# Side-chain replacements in a minibinder against a VgrG/Pvc8 family protein

The target is a contractile injection system protein of the VgrG/Pvc8 family from Pseudomonas aeruginosa.

Target sequence: HRQVYLGFDDQGHGVHGLVYRVAQGDSGRRLTRYQLSLAPHLAYLAHSSHQRIFQHKTVPQIVAQVLAGQGIHSDRFEFRLSGDYPEREYCVQFGESDLAFIQRLCAELGIHYHFQHSPEAHLLVFGDDQTVFAQMDQPTPDRPG

Starting minibinder: RLYLFAEPNDSLRELFNEPDLGIWTLNILYDHDRDRAEAIGTYTSPDGRRRRSEAFRLRIRED

Predicted complex (target, then binder):
Amino acid sequence: HRQVYLGFDDQGHGVHGLVYRVAQGDSGRRLTRYQLSLAPHLAYLAHSSHQRIFQHKTVPQIVAQVLAGQGIHSDRFEFRLSGDYPEREYCVQFGESDLAFIQRLCAELGIHYHFQHSPEAHLLVFGDDQTVFAQMDQPTPDRPG
Amino acid sequence: RLYLFAEPNDSLRELFNEPDLGIWTLNILYDHDRDRAEAIGTYTSPDGRRRRSEAFRLRIRED
């Protein structure tokens, strides 16, 4: 997937994403039409699935492993969690996409996520604190991490 | 890597400040003589129920 950044102003606000679709339409000597679609990398995990078991791992560890297996490496996500999450002796992914699995595990524990965008990348940030949740209630394109 | 820089537009900022995993589609008309583009950007929510569009001008840079 190719990376795209769309900046909205001179103040560093914008959106970064991966190219979902690129189409080139009519092209003359002067004018060319393009269509491109982009989404966060996490959205693409809806198109992968696994039947597997995780043992003796916390939910953050399981989520990190699933993300890394789909190319979202540790420099592209962050856990900002206040709670203690015990190891699961047995955690099963079955009949669901990698995205659905991550979302289900997070929802079970009250873990939410959002994105922080820059021209270079978008960071996936997980949180469970009321302070982080309260900041997500605002449309804050320039919110620090 | 592709960089798109829109002319400052508060409505565009609102359009692309969605908190979910929707799709952003850009329909771009690029003018090779002027090295400039006009675009319609559309956000579509994951369930397809929220759809918002905005027209803007942009410049394209490729790294």

All structures and effects on binding described here were predicted by computer, and none was measured.

## 1. I28F

Binder residue I28, in strand 2, made a backbone hydrogen bond with target Y34. With phenylalanine there, the variant ranked about the same as its parent, the starting design, which was kept. The ring added packing against target Y34 and L36 while the backbone bond held, but the extra contact brought no predicted benefit.

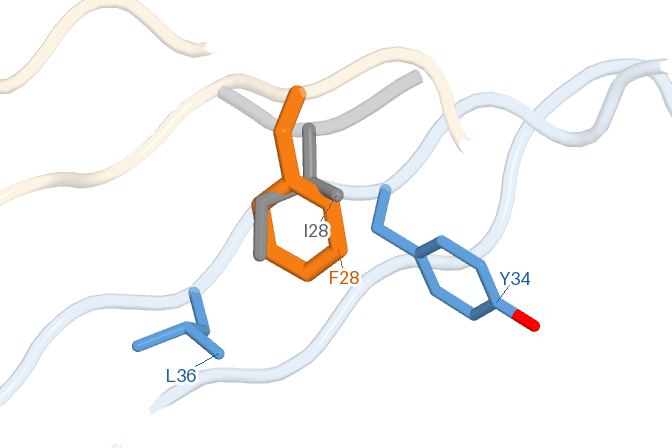
I28F beside target Y34 and L36, with the old side chain gray, the new one orange and target residues blue. These views use one predicted model apiece and draw its polar contacts as dashes; some don't hold up in repeat predictions, and the text doesn't count them.

## 2. R13I

In binder helix 1, R13 packed against target F8 and H13, hydrogen-bonded to that histidine and formed a salt bridge with target D9. The ranking hardly moved, and the parent stayed. Isoleucine kept only the F8 contact, suggesting that the arginine's polar interactions contributed little here.

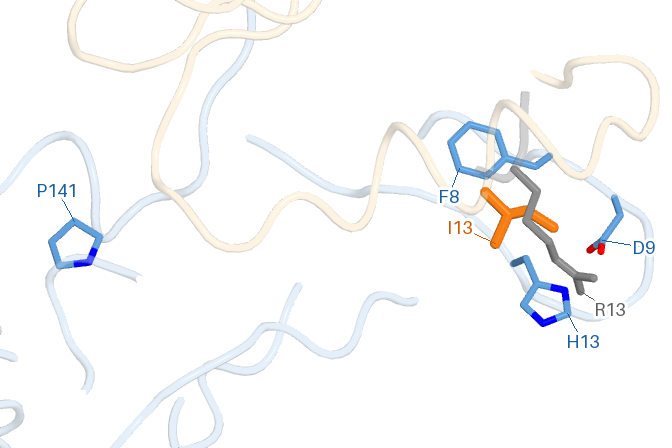
R13I with target F8, D9, H13 and P141.

## 3. H32S

The binder's loop residue H32 lay against target R30 and L31, bonding to T32 and, backbone to backbone, to R30. The serine variant ranked level with the parent and was set aside. It kept the backbone link and added a hydrogen bond to the R30 backbone, which may have offset the lost ring contacts.

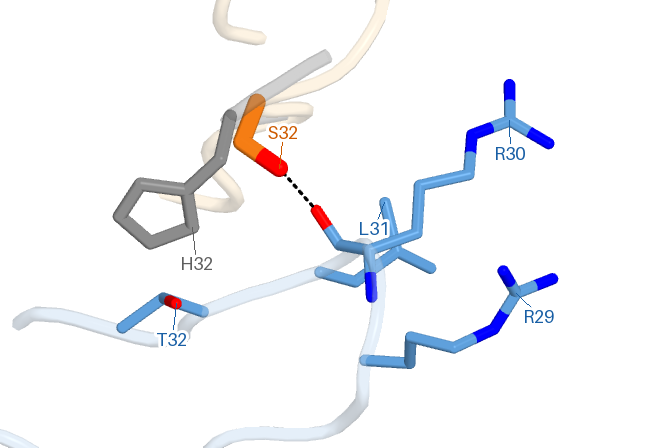
H32S with target R29, R30, L31 and T32.

## 4. D31G

D31, in binder strand 2, touched target R30 and L31 and formed a salt bridge with R30. Removing its side chain left the ranking essentially unchanged, so the parent stood. Glycine only grazed those residues, and binder H32 lost its side-chain contacts too. This patch apparently had contacts to spare.

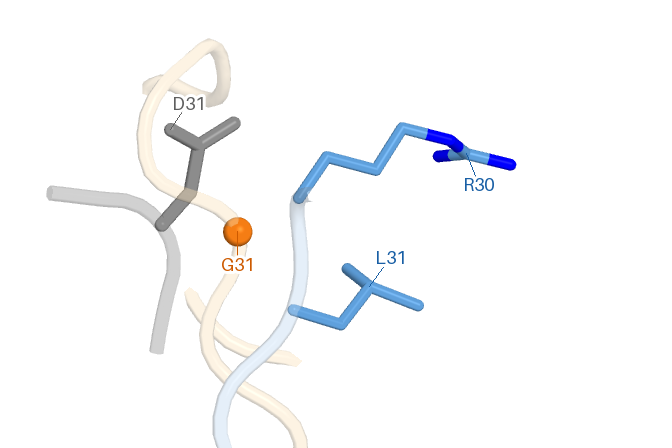
D31G with target R30 and L31.

## 5. F16L and L21I

Binder F16, in helix 1, rested on target L6, F8 and V15, while the loop residue L21 met target P40, L42, A43, L99, Y113 and F115. Together the replacements ranked neither better nor worse, and neither was kept. I21 reached the same partners, as might be expected of an isomer of leucine. L16 touched target F8, H13 and G14, and binder W24 gained contact with F8, perhaps compensating for the missing ring.

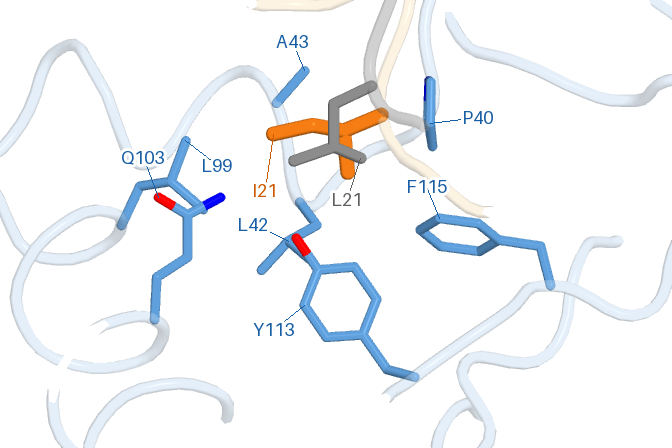
L21I among target P40, L42, A43, L99, Y113 and F115.

## 6. L12F

L12, in binder helix 1, leaned on target F8. The variant ranked much like the parent, which remained in place. Phenylalanine also packed against F8, while binder R13 lost touch with target F8 and H13. An aromatic partner for F8 seemed to offer no advantage over leucine.

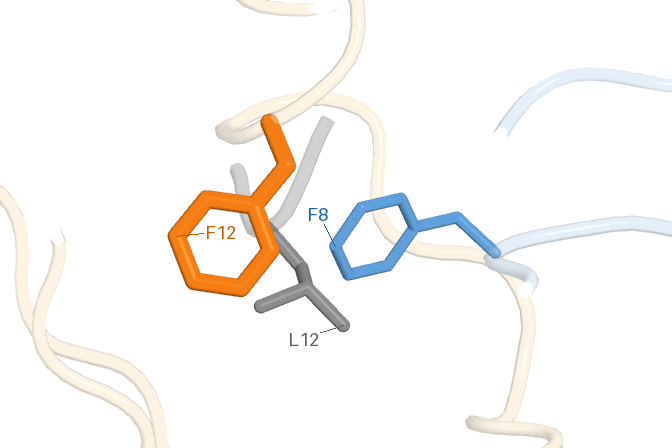
L12F beside target F8.

## 7. N17D and L26K

Binder N17, in helix 1, touched target P141. L26, in strand 2, packed against target L36 and bonded to its backbone. This variant ranked far worse and was discarded. The binder could not be placed with confidence, so no new contacts could be read. Putting a charged lysine against a nonpolar surface was a plausible cause, though N17D may have contributed.

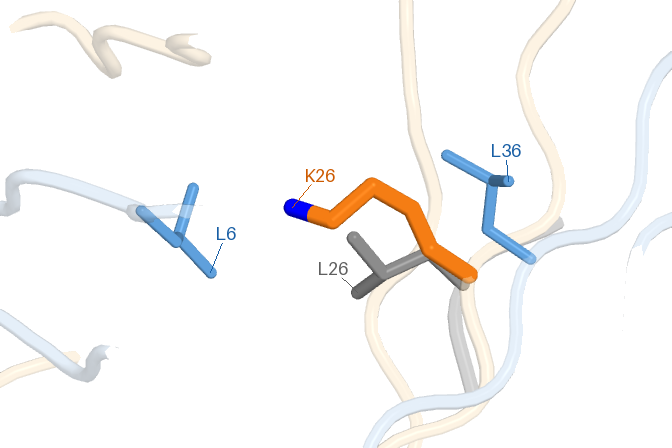
L26K with target L6 and L36.

## 8. L4M and T25Q

In binder strand 1, L4 packed against target V4 and L6 and made backbone bonds with Y5 and G7. In strand 2, T25 touched target Q35 and hydrogen-bonded to S37. The pair made no real difference to the ranking and was dropped. Methionine kept the backbone bonds and traded V4 for target L36, while glutamine made only glancing contact. The preserved strand pairing may explain the tolerance.

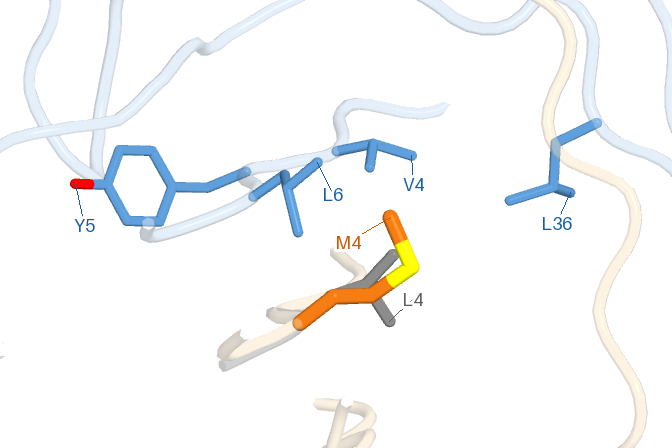
L4M with target V4, Y5, L6 and L36.

## 9. F16A and N27D

Binder F16 covered target L6, F8 and V15, and N27, in strand 2, hydrogen-bonded to target Q35. The variant ranked better and became the new parent. Alanine touched only F8, but binder W24 now packed against target F8 and V15, and binder F5 against target Y5. D27 kept the bond to Q35. A smaller residue at 16 may have let the tryptophan settle in, and a negative charge may have suited the nearby target R33, but neither replacement was tested alone.

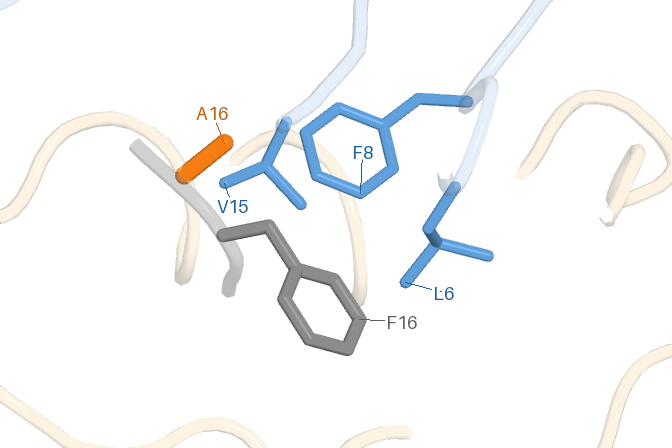
F16A with target L6, F8 and V15.

## 10. L26I

In this parent, binder L26 packed against target L6 and made its backbone bond with target L36. Isoleucine ranked about equally and was not adopted. It preserved both interactions and added packing against target L36 and L38. Staying nonpolar apparently sufficed in this setting.

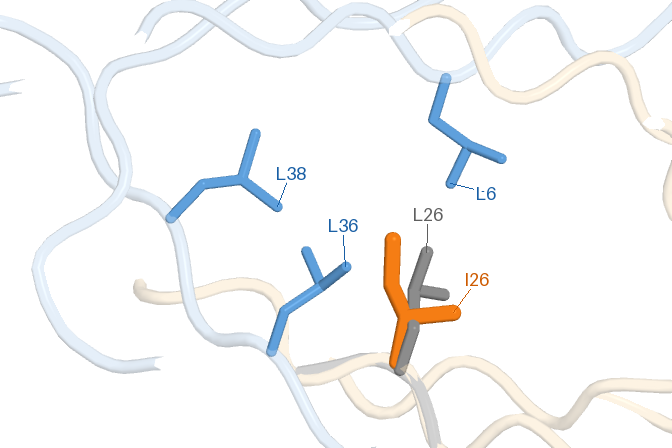
L26I with target L6, L36 and L38.

## 11. E54R

E54 sat in a binder loop, without lasting contact with the target. Reversing its charge gave a variant that ranked worse, so glutamate stayed. Arginine made no lasting contact either. Elsewhere, binder P8 lost target D9 and binder L26 gained target L36, but these shifts did not clearly explain the result.

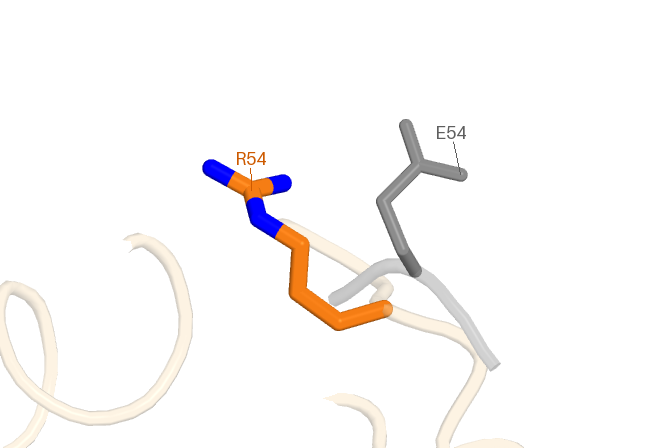
E54R, with the old binder laid onto the new pose and no target residue close enough to be drawn.

## 12. I28F and D33R

Binder I28 now packed against target Y34 as well as bonding to its backbone, and the loop residue D33 lay against target R30. The combination ranked worse and was rejected. F28 reached target L36 again, and binder D27 gained a salt bridge with target R33. However, the binder's new arginine put a positive charge beside target R30. Repulsion was a likely cost, although the phenylalanine could have shared the blame.

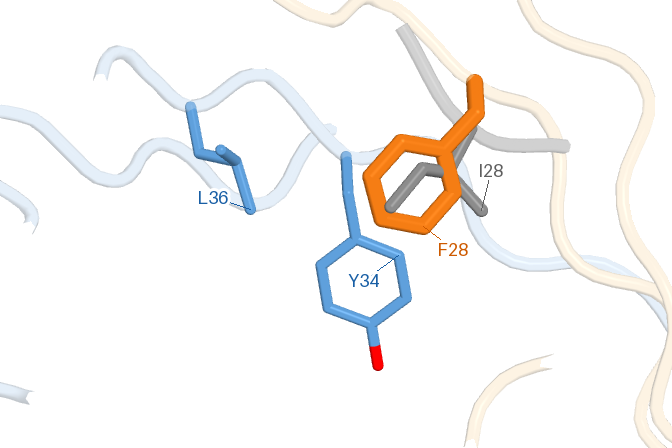
I28F with target Y34 and L36.

## 13. L26F and D33Q

These replacements altered binder L26, which touched target L6 and the L36 backbone, and binder D33, next to target R30. The parent was retained, as the variant ranked worse. F26 packed against target L6, L36 and L38, and Q33 still touched R30, but binder W24 lost target F8 and binder F5 lost target Y5. Either crowding by the ring or loss of the negative charge could have been responsible.

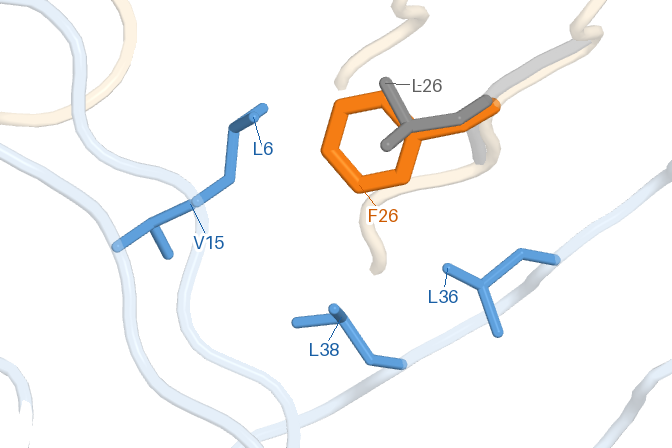
L26F with target L6, V15, L36 and L38.

## 14. L21G

The binder's loop residue L21 packed against target L42, L99, Y113 and F115. With this side chain removed, the variant ranked better and took over as parent. Glycine merely brushed target P40 and F115, while the adjacent binder D20 gained a hydrogen bond to target H117. Glycine permits backbone shapes that leucine and isoleucine disfavor, so the loop may have found a more comfortable fit. Binder R13 also lost its salt bridge with target D9.

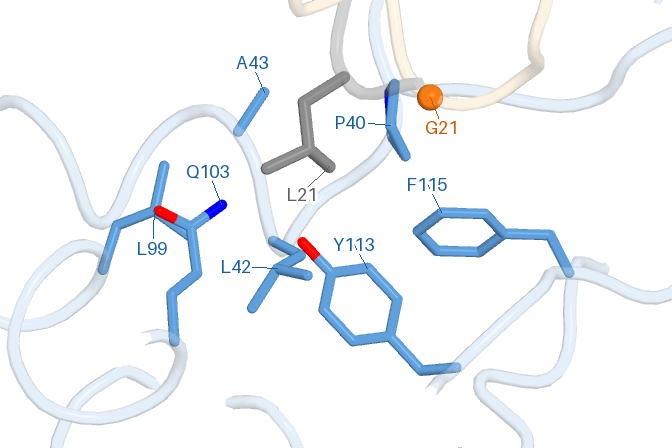
L21G with target P40, L42, L99, Y113 and F115.

## 15. L26I

Binder L26 still touched target L6 and bonded to the backbone of target L36. On the glycine-containing parent, isoleucine ranked far worse and was not kept. The backbone bond survived, but packing moved from L6 to L36, and binder I23 lost target Y20. In variant 10, isoleucine had retained L6, so losing that contact may have mattered. A replacement tolerated in one parent was costly in the next.

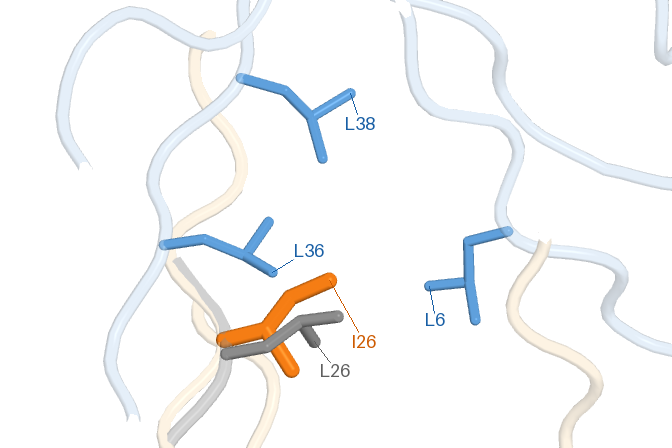
L26I with target L6, L36 and L38.

## 16. A6S

A6, in binder strand 1, paired with target G7 through the backbone. Adding a hydroxyl made the variant rank far worse, and alanine was retained. Serine formed an extra hydrogen bond to the G7 backbone, but binder P8 lost target D9, and binder D20 lost target F115 and H117. The new bond may have come at the price of a shifted fit elsewhere.

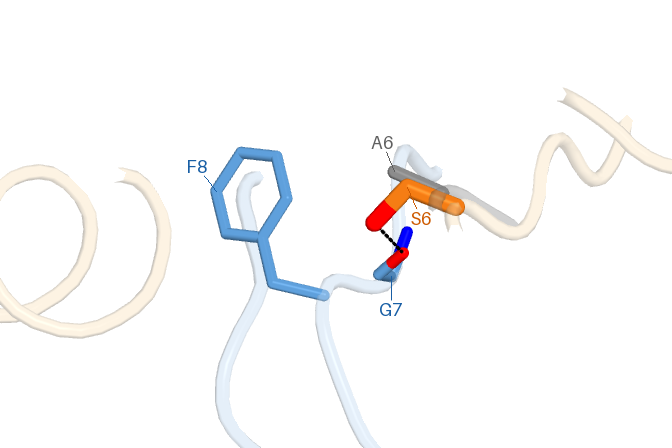
A6S with target G7 and F8.

## 17. I28F

In this parent, binder I28 contacted target Y34 through its backbone bond alone. The phenylalanine variant ranked worse, leaving the parent unchanged. Once more the ring packed against target Y34 and L36, and binder D27 gained a salt bridge with target R33. The contacts did not account for the decline, but as in variants 1 and 12, more packing did not mean stronger predicted binding.

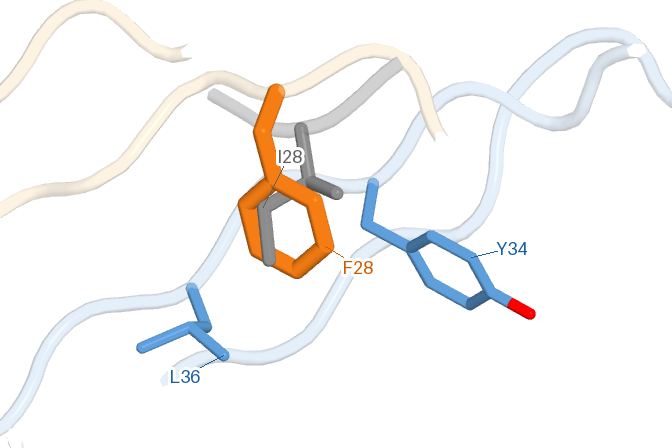
I28F with target Y34 and L36.

## 18. R13F

By now binder R13 had no persistent contact with the target. Even so, phenylalanine ranked far worse and was discarded. The ring only skimmed target D9, and binder D27 lost its hydrogen bond to target Q35. A large aromatic group may have been poorly suited beside an acidic residue. Since isoleucine was tolerated in variant 2, a simple need for positive charge was not established.

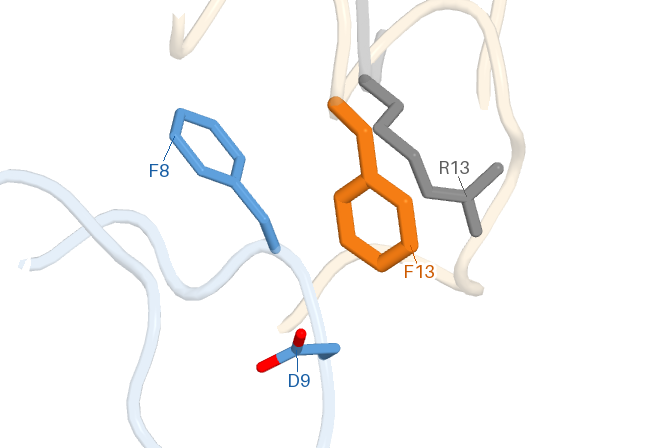
R13F with target F8 and D9.

## 19. D33M

Binder D33 lay against target R30. Methionine ranked far worse than the parent and was not carried forward. It still packed against R30 but offered no opposite charge. Every variant that removed this aspartate ranked worse, and this one changed nothing else, suggesting that the negative charge helped beside target R30 and the binder's own R34.

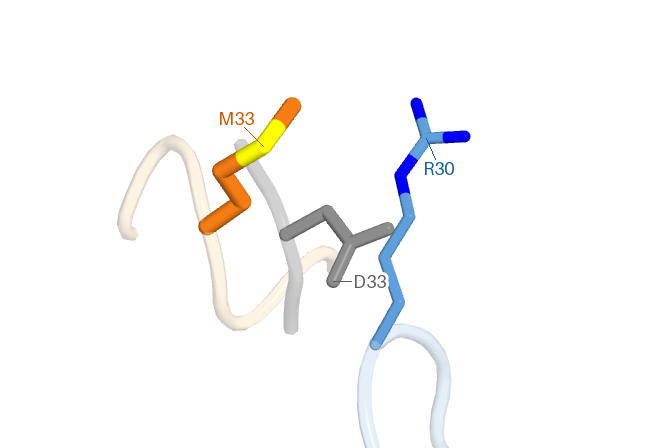
D33M beside target R30.

## The resulting design

The best design was variant 14, which carried F16A, L21G and N27D. It ranked far better than the starting design, and its interface was predicted with confidence.

Final sequence: RLYLFAEPNDSLRELANEPDGGIWTLDILYDHDRDRAEAIGTYTSPDGRRRRSEAFRLRIRED

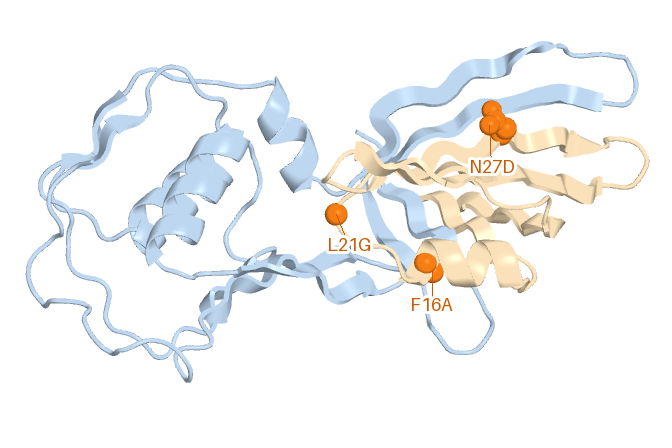
The whole final complex, with the target pale blue, the binder pale orange and side chains that differ from the start as orange spheres.

## What the predictions favor

The modelled interface rested on strand pairing. Binder L2, L4 and A6 bonded to the backbone of target Q3, Y5 and G7, while binder W24, L26, I28, Y30 and H32 followed target L38, L36, Y34, T32 and R30. Around these strands, the predictions favored nonpolar side chains of the right size: leucine or methionine at 4, alanine at 6, leucine at 26 against target L6, and isoleucine at 28. W24, never itself replaced, covered target L6, F8, V15 and L38.

The favored design also had small residues in two places. Glycine at 21 accompanied a bond from binder D20 to target H117. Alanine at 16 sat against target F8, with its benefit inseparable from that of aspartate at 27, which bonded to target Q35. Beside target R30, the predictions favored aspartate at 33, whereas the side chains at 31 and 32 were individually replaceable in the starting design.

The predictions argued against serine at 6, phenylalanine at 13 or 28, arginine at 54, loss of the acid at 33 and, with the final loop, isoleucine at 26. Lysine and phenylalanine at 26 were also suspect, though tested only alongside other replacements. Extra contacts alone were a poor guide to predicted binding, and a replacement's effect could change with the parent.